Engineer: The target is a PAS domain S-box-containing protein from Nitrosomonas, with this sequence: MNITSENTAELYDSRLQLRNKTTPVTLILTENGTVIESNEKSEKLLGLTIGKTGRKHISSLIPLLTEIDLLEKGNERVNPYLRFLSRIGHRFKVTGAQGRELSCLLYFSDIEYDNQHLIMVMIHPA

The starting nanobody, numbered sequentially along its chain, is: QVQLQESGGGLVQAGGSLRLSCTASGRTSGIKAMGWFRQAPGKDREFVAAIDRSDGDTDNAGSVKGRFTISRDNAKNTVYLQMNSLKPEDTAVYYCAAFADSEEDPYGLVVYWGQGTQVTVSS

A model of the two together, with the target as the first chain:
Amino acid sequence: MNITSENTAELYDSRLQLRNKTTPVTLILTENGTVIESNEKSEKLLGLTIGKTGRKHISSLIPLLTEIDLLEKGNERVNPYLRFLSRIGHRFKVTGAQGRELSCLLYFSDIEYDNQHLIMVMIHPA
Amino acid sequence: QVQLQESGGGLVQAGGSLRLSCTASGRTSGIKAMGWFRQAPGKDREFVAAIDRSDGDTDNAGSVKGRFTISRDNAKNTVYLQMNSLKPEDTAVYYCAAFADSEEDPYGLVVYWGQGTQVTVSS
């Protein structure tokens, strides 16, 4: 991923969201589910180290994603069933810091950055 | 605790329309959303459409967007799936689903399933 110091409006908007004091734990994923960005709140909740998160796969944090695809097949967008579960308040199991099992509300969003489709995941401990 | 009854399935020609209904009974006060899934022979059950009971916001699978419309009648605990421009690929058993709060986990959800109604679209 080529992030050029907050130059694109969409990623810049996402980084503004990441810096707000009310912003939840937030992750940015590639289409393959690799975590490429996270905010400072993610370190406490998930045990992620800022600057070292670019190799973790989202399924190591959200086990349901070993069973349900992140993207809809034939459509490079977030799986509509995941969006539905998020919207109705489904509590996802999340692997937190030190392997703790958490129950979280999750919100998945498609975002565009530098002609690249990415996925934003917001995580609220429940 | 929640029973779902689907109706409206049947045989229809390609290009035709059907309207499915699903009525919830029993302990329905905790239902937050209702929707439809389908399962074609030899395939996994897949999400079709759903509607939030509080604000009426909807989600649709990409394969049915623009052709299927989900709607609700909260007073009757009923959801409807209007299926237009039907294709042979829409042939499946359609299952109603209801999503309710879990009594054991205040943040958890319970999914109730109907028995399914067959939709067959002939070419």

Analyst: Every structure and outcome here is a computed prediction, not an experimental finding.

Engineer: Would you expect K to V at position 32 and F to A at position 99 to help this binder engage the target?

Analyst: No, they are predicted to hinder engagement. In the starting binder, K32 in CDR1 hydrogen-bonds to the backbone of target I88, and F99 in CDR3 rests against target F84 and I88. Valine has no side-chain donor and alanine offers little nonpolar surface, so either could be responsible. The variant cannot be placed reliably, and the start remains the working design.

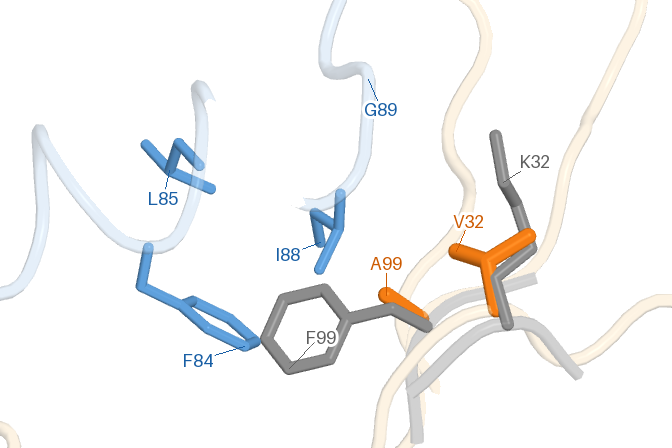
K to V at position 32 and F to A at position 99 are overlaid on the earlier pose, with old side chains gray, new ones orange and target F84, L85, I88 and G89 blue. Throughout, dashed lines are the polar contacts of just the one model drawn; the text follows the consensus of the predictions, so the two can differ.

Engineer: Which direction does binding move with K to L at position 32 and F to L at position 99?

Analyst: Downward, in the prediction, with no dependable pose. Leucine keeps more bulk, but supplies neither lysine's amine nor phenylalanine's flat ring. The two effects cannot be separated.

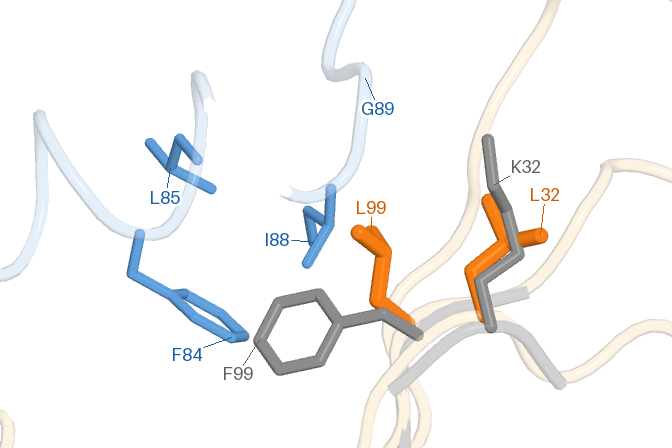
K to L at position 32 and F to L at position 99 are overlaid on the earlier pose near target F84 and I88.

Engineer: Does K to W at position 32 with Y to V at position 107 gain or lose affinity against the working design?

Analyst: It loses predicted affinity. The binder's Y107, in CDR3, lies against target R91 and A126, which a short valine may not reach. But K32 is also replaced, and the variant's placement is uncertain.

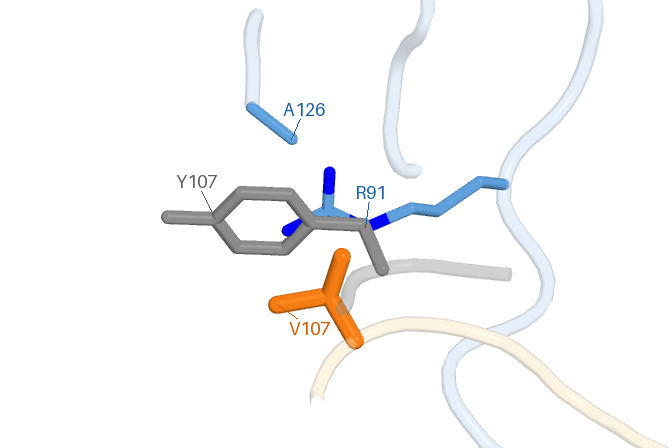
Y to V at position 107 is shown with target R91 and A126.

Engineer: Does L to F at position 109 enhance binding?

Analyst: No, it reduces modelled binding. L109 in the binder's CDR3 sits against target H90. A larger, rigid ring may fit poorly there, though there is no trustworthy pose to confirm it.

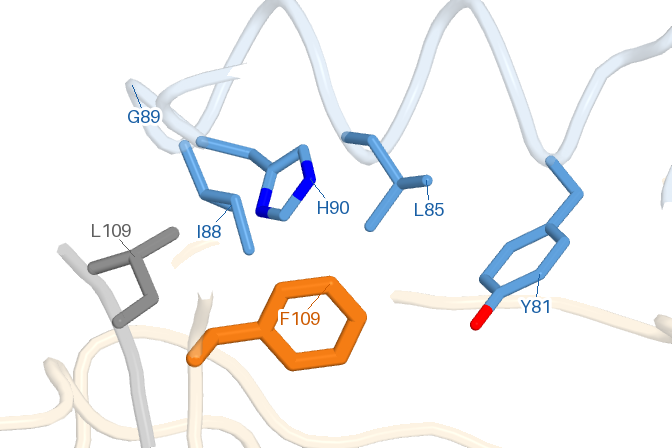
L to F at position 109 is shown near target L85, I88 and H90.

Engineer: Would you expect A to P at position 33 and D to P at position 57 to help?

Analyst: No, predicted engagement is about the same, although the binder sits differently. Its A33 touches target F84, whereas P33 meets P80, Y81 and F84. In CDR2, D57 lies against target R87, whereas P57 meets I68 and Y81. The new arrangement brings no clear advantage, so neither proline is kept.

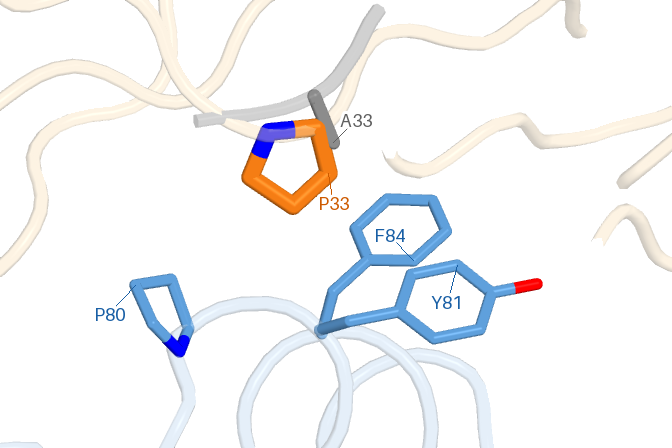
A to P at position 33 is shown with target P80, Y81 and F84, with the old binder laid onto the new pose.

Engineer: Which way does binding move with D to N at position 59?

Analyst: Downward, as computed. The binder's D59, in CDR2, touches target F84 and forms a salt bridge with R87. Asparagine is similar in size but neutral, which suggests that the charge matters. The variant has no reliable pose.

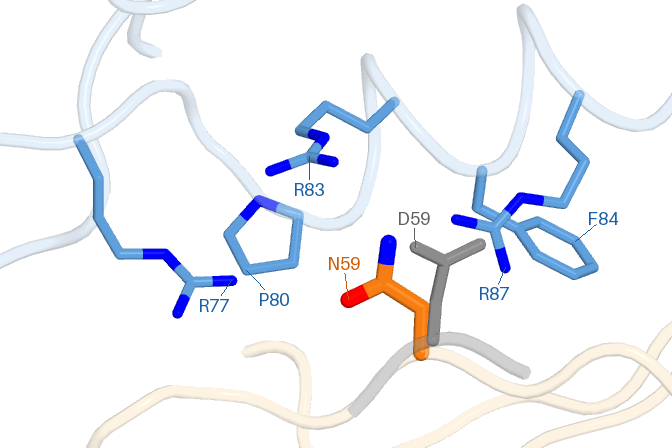
D to N at position 59 is shown near target R83, F84 and R87.

Engineer: Explain whether K to T at position 32, by itself, gains or loses affinity.

Analyst: It is predicted to lose affinity, and its placement is unresolved. This round isolates the lysine. Threonine can donate a hydrogen bond, but may be too short to reach the backbone of target I88 as K32 does.

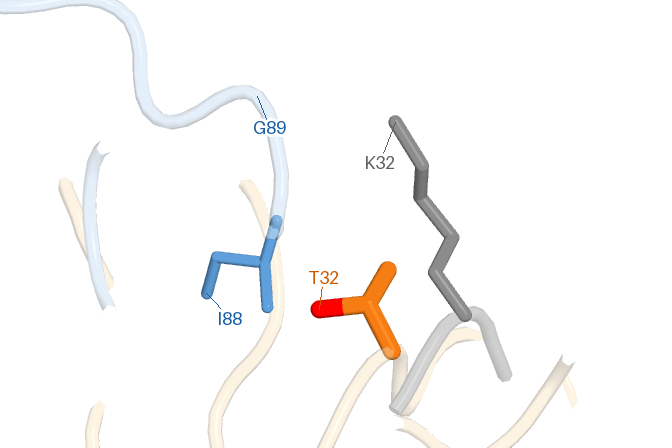
K to T at position 32 is shown with target I88 and G89.

Engineer: Does D to K at position 52 enhance binding?

Analyst: Yes, predicted binding improves greatly, and this becomes the working design. D52 in the binder's CDR2 forms a salt bridge with target R87. K52 instead hydrogen-bonds to that arginine's backbone and lies against target I88, while binder D57 takes up a salt bridge with R87. Lysine's long hydrocarbon stem and terminal amine seem to suit this spot, with neighbouring acids left to pair with the arginine.

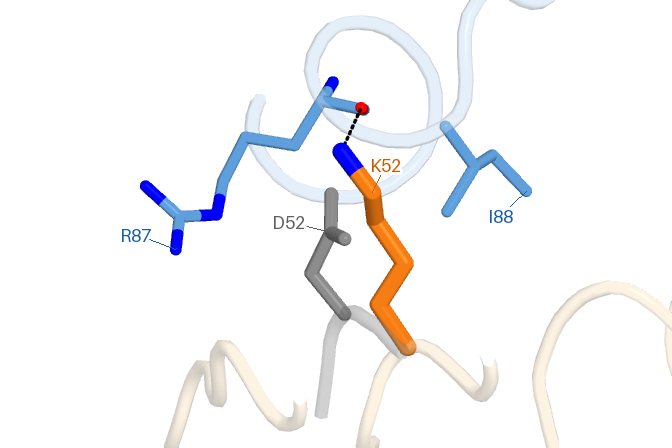
D to K at position 52 is shown with target R87 and I88.

Engineer: Would you expect A to Q at position 33 to help engagement?

Analyst: No, it is expected to hinder it severely. The binder's small A33 sits by target F84, where a longer, polar glutamine may be hard to accommodate. That is an inference, since no convincing complex emerges.

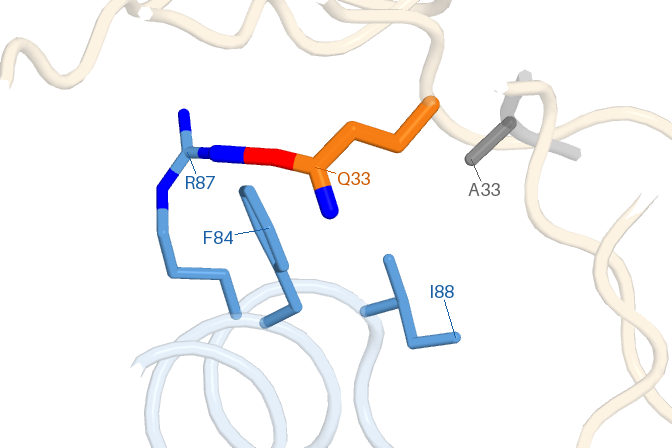
A to Q at position 33 is shown with target F84, R87 and I88.

Engineer: Which direction does binding move with L to I at position 109 and V to L at position 111?

Analyst: Upward, by prediction, and both CDR3 mutations join the working design. I109 keeps leucine's contacts with target I88 and H90 and adds a hydrogen bond from its own backbone to H90. Position 111 only grazes target Y81, before and after. Elsewhere, binder F99 gains contact with target L85, while binder D44 loses a salt bridge to K73 and D57 no longer nestles against R87. Isoleucine's branching may settle the loop, but neither mutation is tested alone.

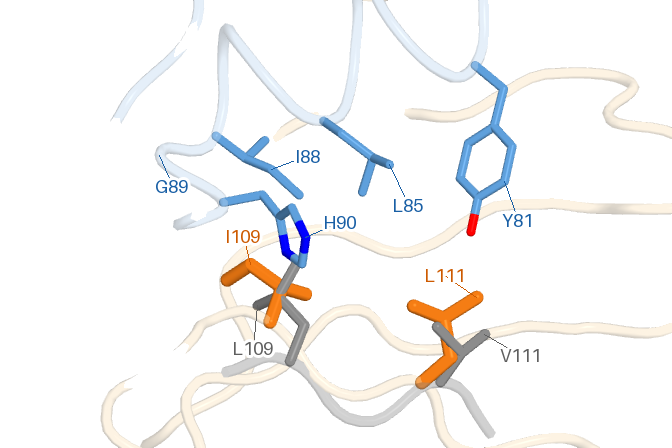
L to I at position 109 and V to L at position 111 are shown near target Y81, I88 and H90.

Engineer: Does I to R at position 109 gain or lose affinity?

Analyst: It loses a great deal of computed affinity. Arginine hydrogen-bonds to the backbone of target I88, but gives up the close fit against I88 and H90 and the backbone bond to H90. Binder D59 also loses a salt bridge with target R83. The site appears to prefer a compact nonpolar side chain.

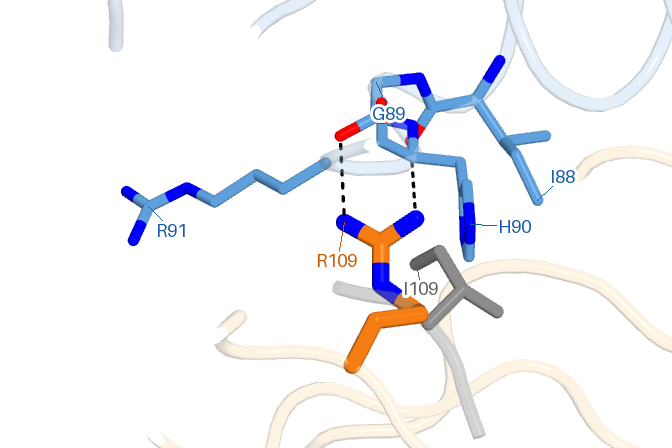
I to R at position 109 is shown with target I88, G89, H90 and R91.

Engineer: Does F to S at position 99 enhance binding?

Analyst: No, it sharply reduces predicted binding. In the working design, F99 contacts target Y81, F84, L85 and I88. A small polar serine probably leaves that hydrophobic patch uncovered, although the variant cannot be positioned with confidence.

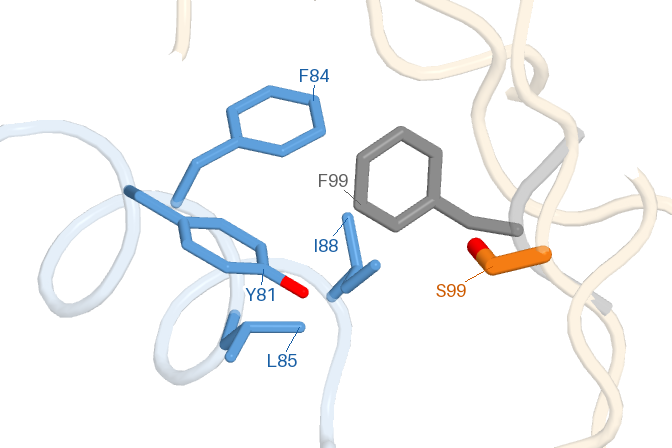
F to S at position 99 is overlaid on the earlier pose with target Y81, F84, L85 and I88.

Engineer: Would you expect D to E at position 59 to help?

Analyst: Yes, it is predicted to help, and it is carried forward. In the working design, D59 touches target P80 and forms salt bridges with R83 and R87. E59 keeps these and also lies against F84 and R87, while binder D44 regains its bridge to target K73. The extra methylene plausibly improves the fit while preserving the charge that asparagine lacks.

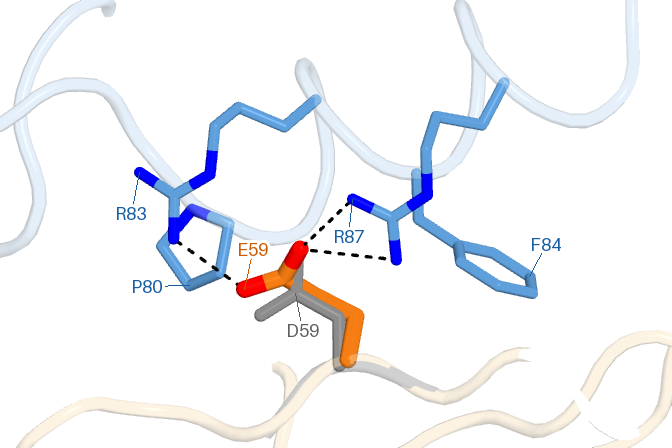
D to E at position 59 is shown with target P80, R83, F84 and R87.

Engineer: Which way does binding move with K to Y at position 52?

Analyst: Steeply downward, in the model. At this stage binder K52 simply rests against target I88, whereas tyrosine touches F84, R87 and I88. Binder D55 gains a salt bridge with R87, and D57 leans against it. However, the binder loses the contact of A33 with target I88, the bridge from D44 to K73, and the backbone hydrogen bond from T58 to R87. The ring may displace its neighbours, but the contacts alone do not explain so large a drop.

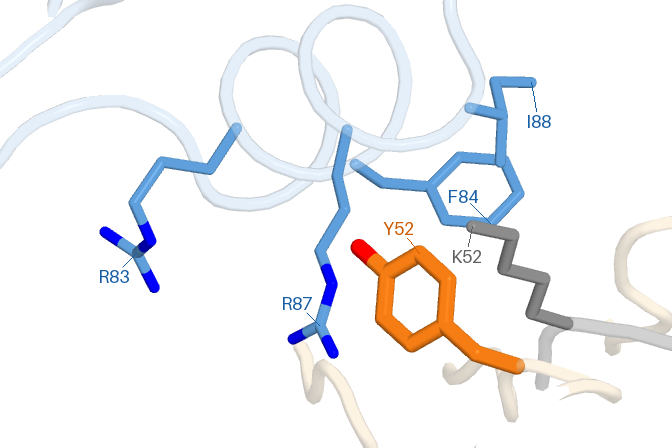
K to Y at position 52 is shown with target R83, F84, R87 and I88.

Engineer: Explain whether K to D at position 32 with I to L at position 109 gains or loses affinity.

Analyst: It loses predicted affinity. Binder K32 now only brushes target I88, and aspartate makes no lasting contact. L109 still touches target H90, but lacks isoleucine's contact with I88 and backbone bond to H90. Binder A33 also parts from I88. This fits a preference for isoleucine, though the charge reversal may contribute.

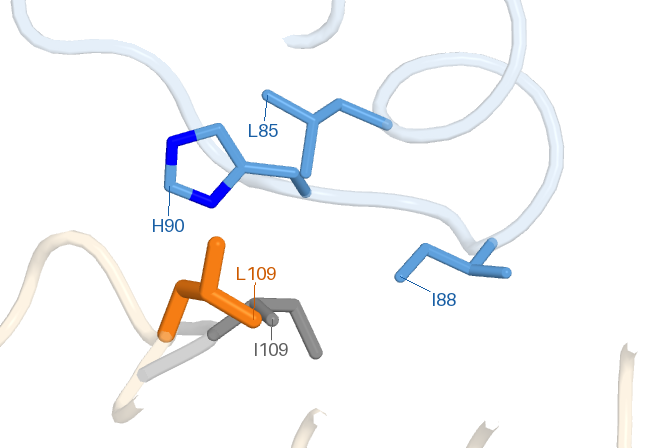
I to L at position 109 is shown with target L85, I88 and H90.

Engineer: Does A to P at position 50 enhance binding?

Analyst: No, modelled binding falls greatly, leaving no credible pose. The binder's A50, in CDR2, sits against target F84. Proline restricts the backbone and removes its amide hydrogen, which may distort the strand supporting this contact.

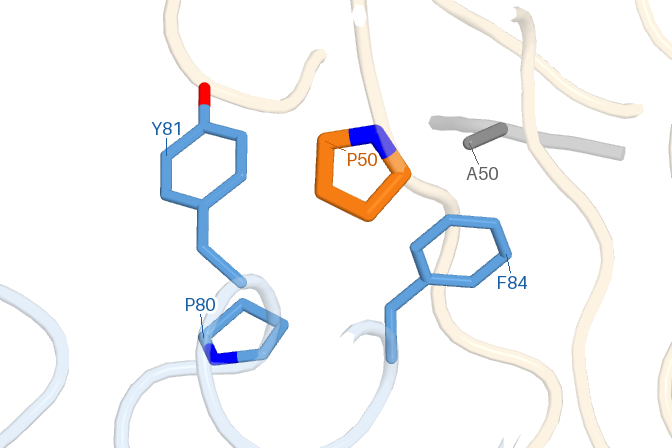
A to P at position 50 is shown with target P80, Y81 and F84.

Engineer: Would you expect K to Y at position 52 with F to L at position 99 to help?

Analyst: No, they are predicted to hinder engagement severely. Binder K52 contacts target I88, and F99 spans Y81, F84, L85 and I88, but their replacements cannot be placed reliably. Leucine may cover that patch less well, yet tyrosine alone already causes a large predicted loss, so leucine's share is unclear.

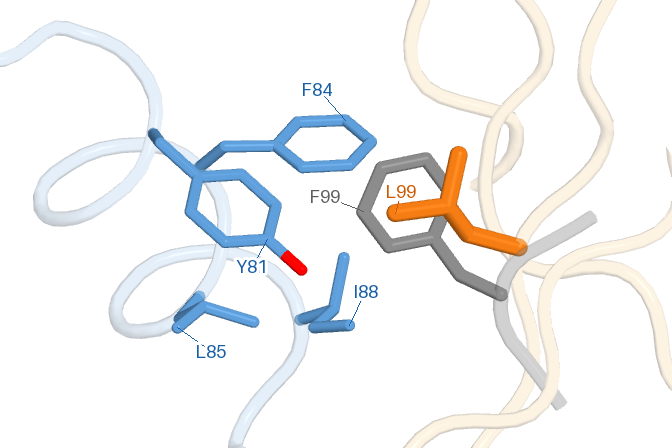
F to L at position 99 is shown with target Y81, F84, L85 and I88.

Engineer: Which design comes out best overall?

Analyst: The one carrying D to K at position 52, D to E at position 59, L to I at position 109 and V to L at position 111. It is predicted to bind far better than the start, with a confidently modelled interface.

Its sequence is: QVQLQESGGGLVQAGGSLRLSCTASGRTSGIKAMGWFRQAPGKDREFVAAIKRSDGDTENAGSVKGRFTISRDNAKNTVYLQMNSLKPEDTAVYYCAAFADSEEDPYGIVLYWGQGTQVTVSS

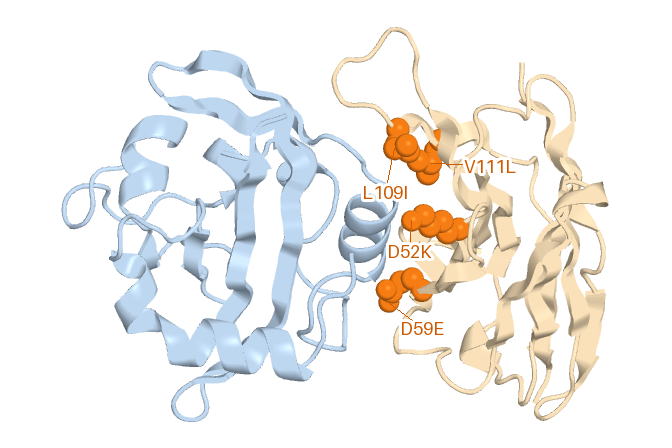
The whole final complex is shown with the target pale blue, the binder pale orange and side chains that differ from the start as orange spheres.

Engineer: What does this target want from a binder?

Analyst: The predictions favor nonpolar cover for the target's helical patch of P80, Y81, F84, L85 and I88. The binder provides it with an aromatic F99, small alanines at 33 and 50, and framework F37 and F47, the last two untested by mutation.

Beside that patch, they favor acids facing target R83 and R87, with E59 reaching both and D57 pairing with R87. Position 52 does best with a slender lysine against target I88. In CDR3, they favor isoleucine at 109 against target I88 and H90, while Y107 lies along R91 and K93 and makes backbone hydrogen bonds to H90 and R91.

They argue against shrinking the binder's F99, replacing K32 or neutralizing position 59, and against glutamine at 33, proline at 50, tyrosine at 52, and phenylalanine or arginine at 109.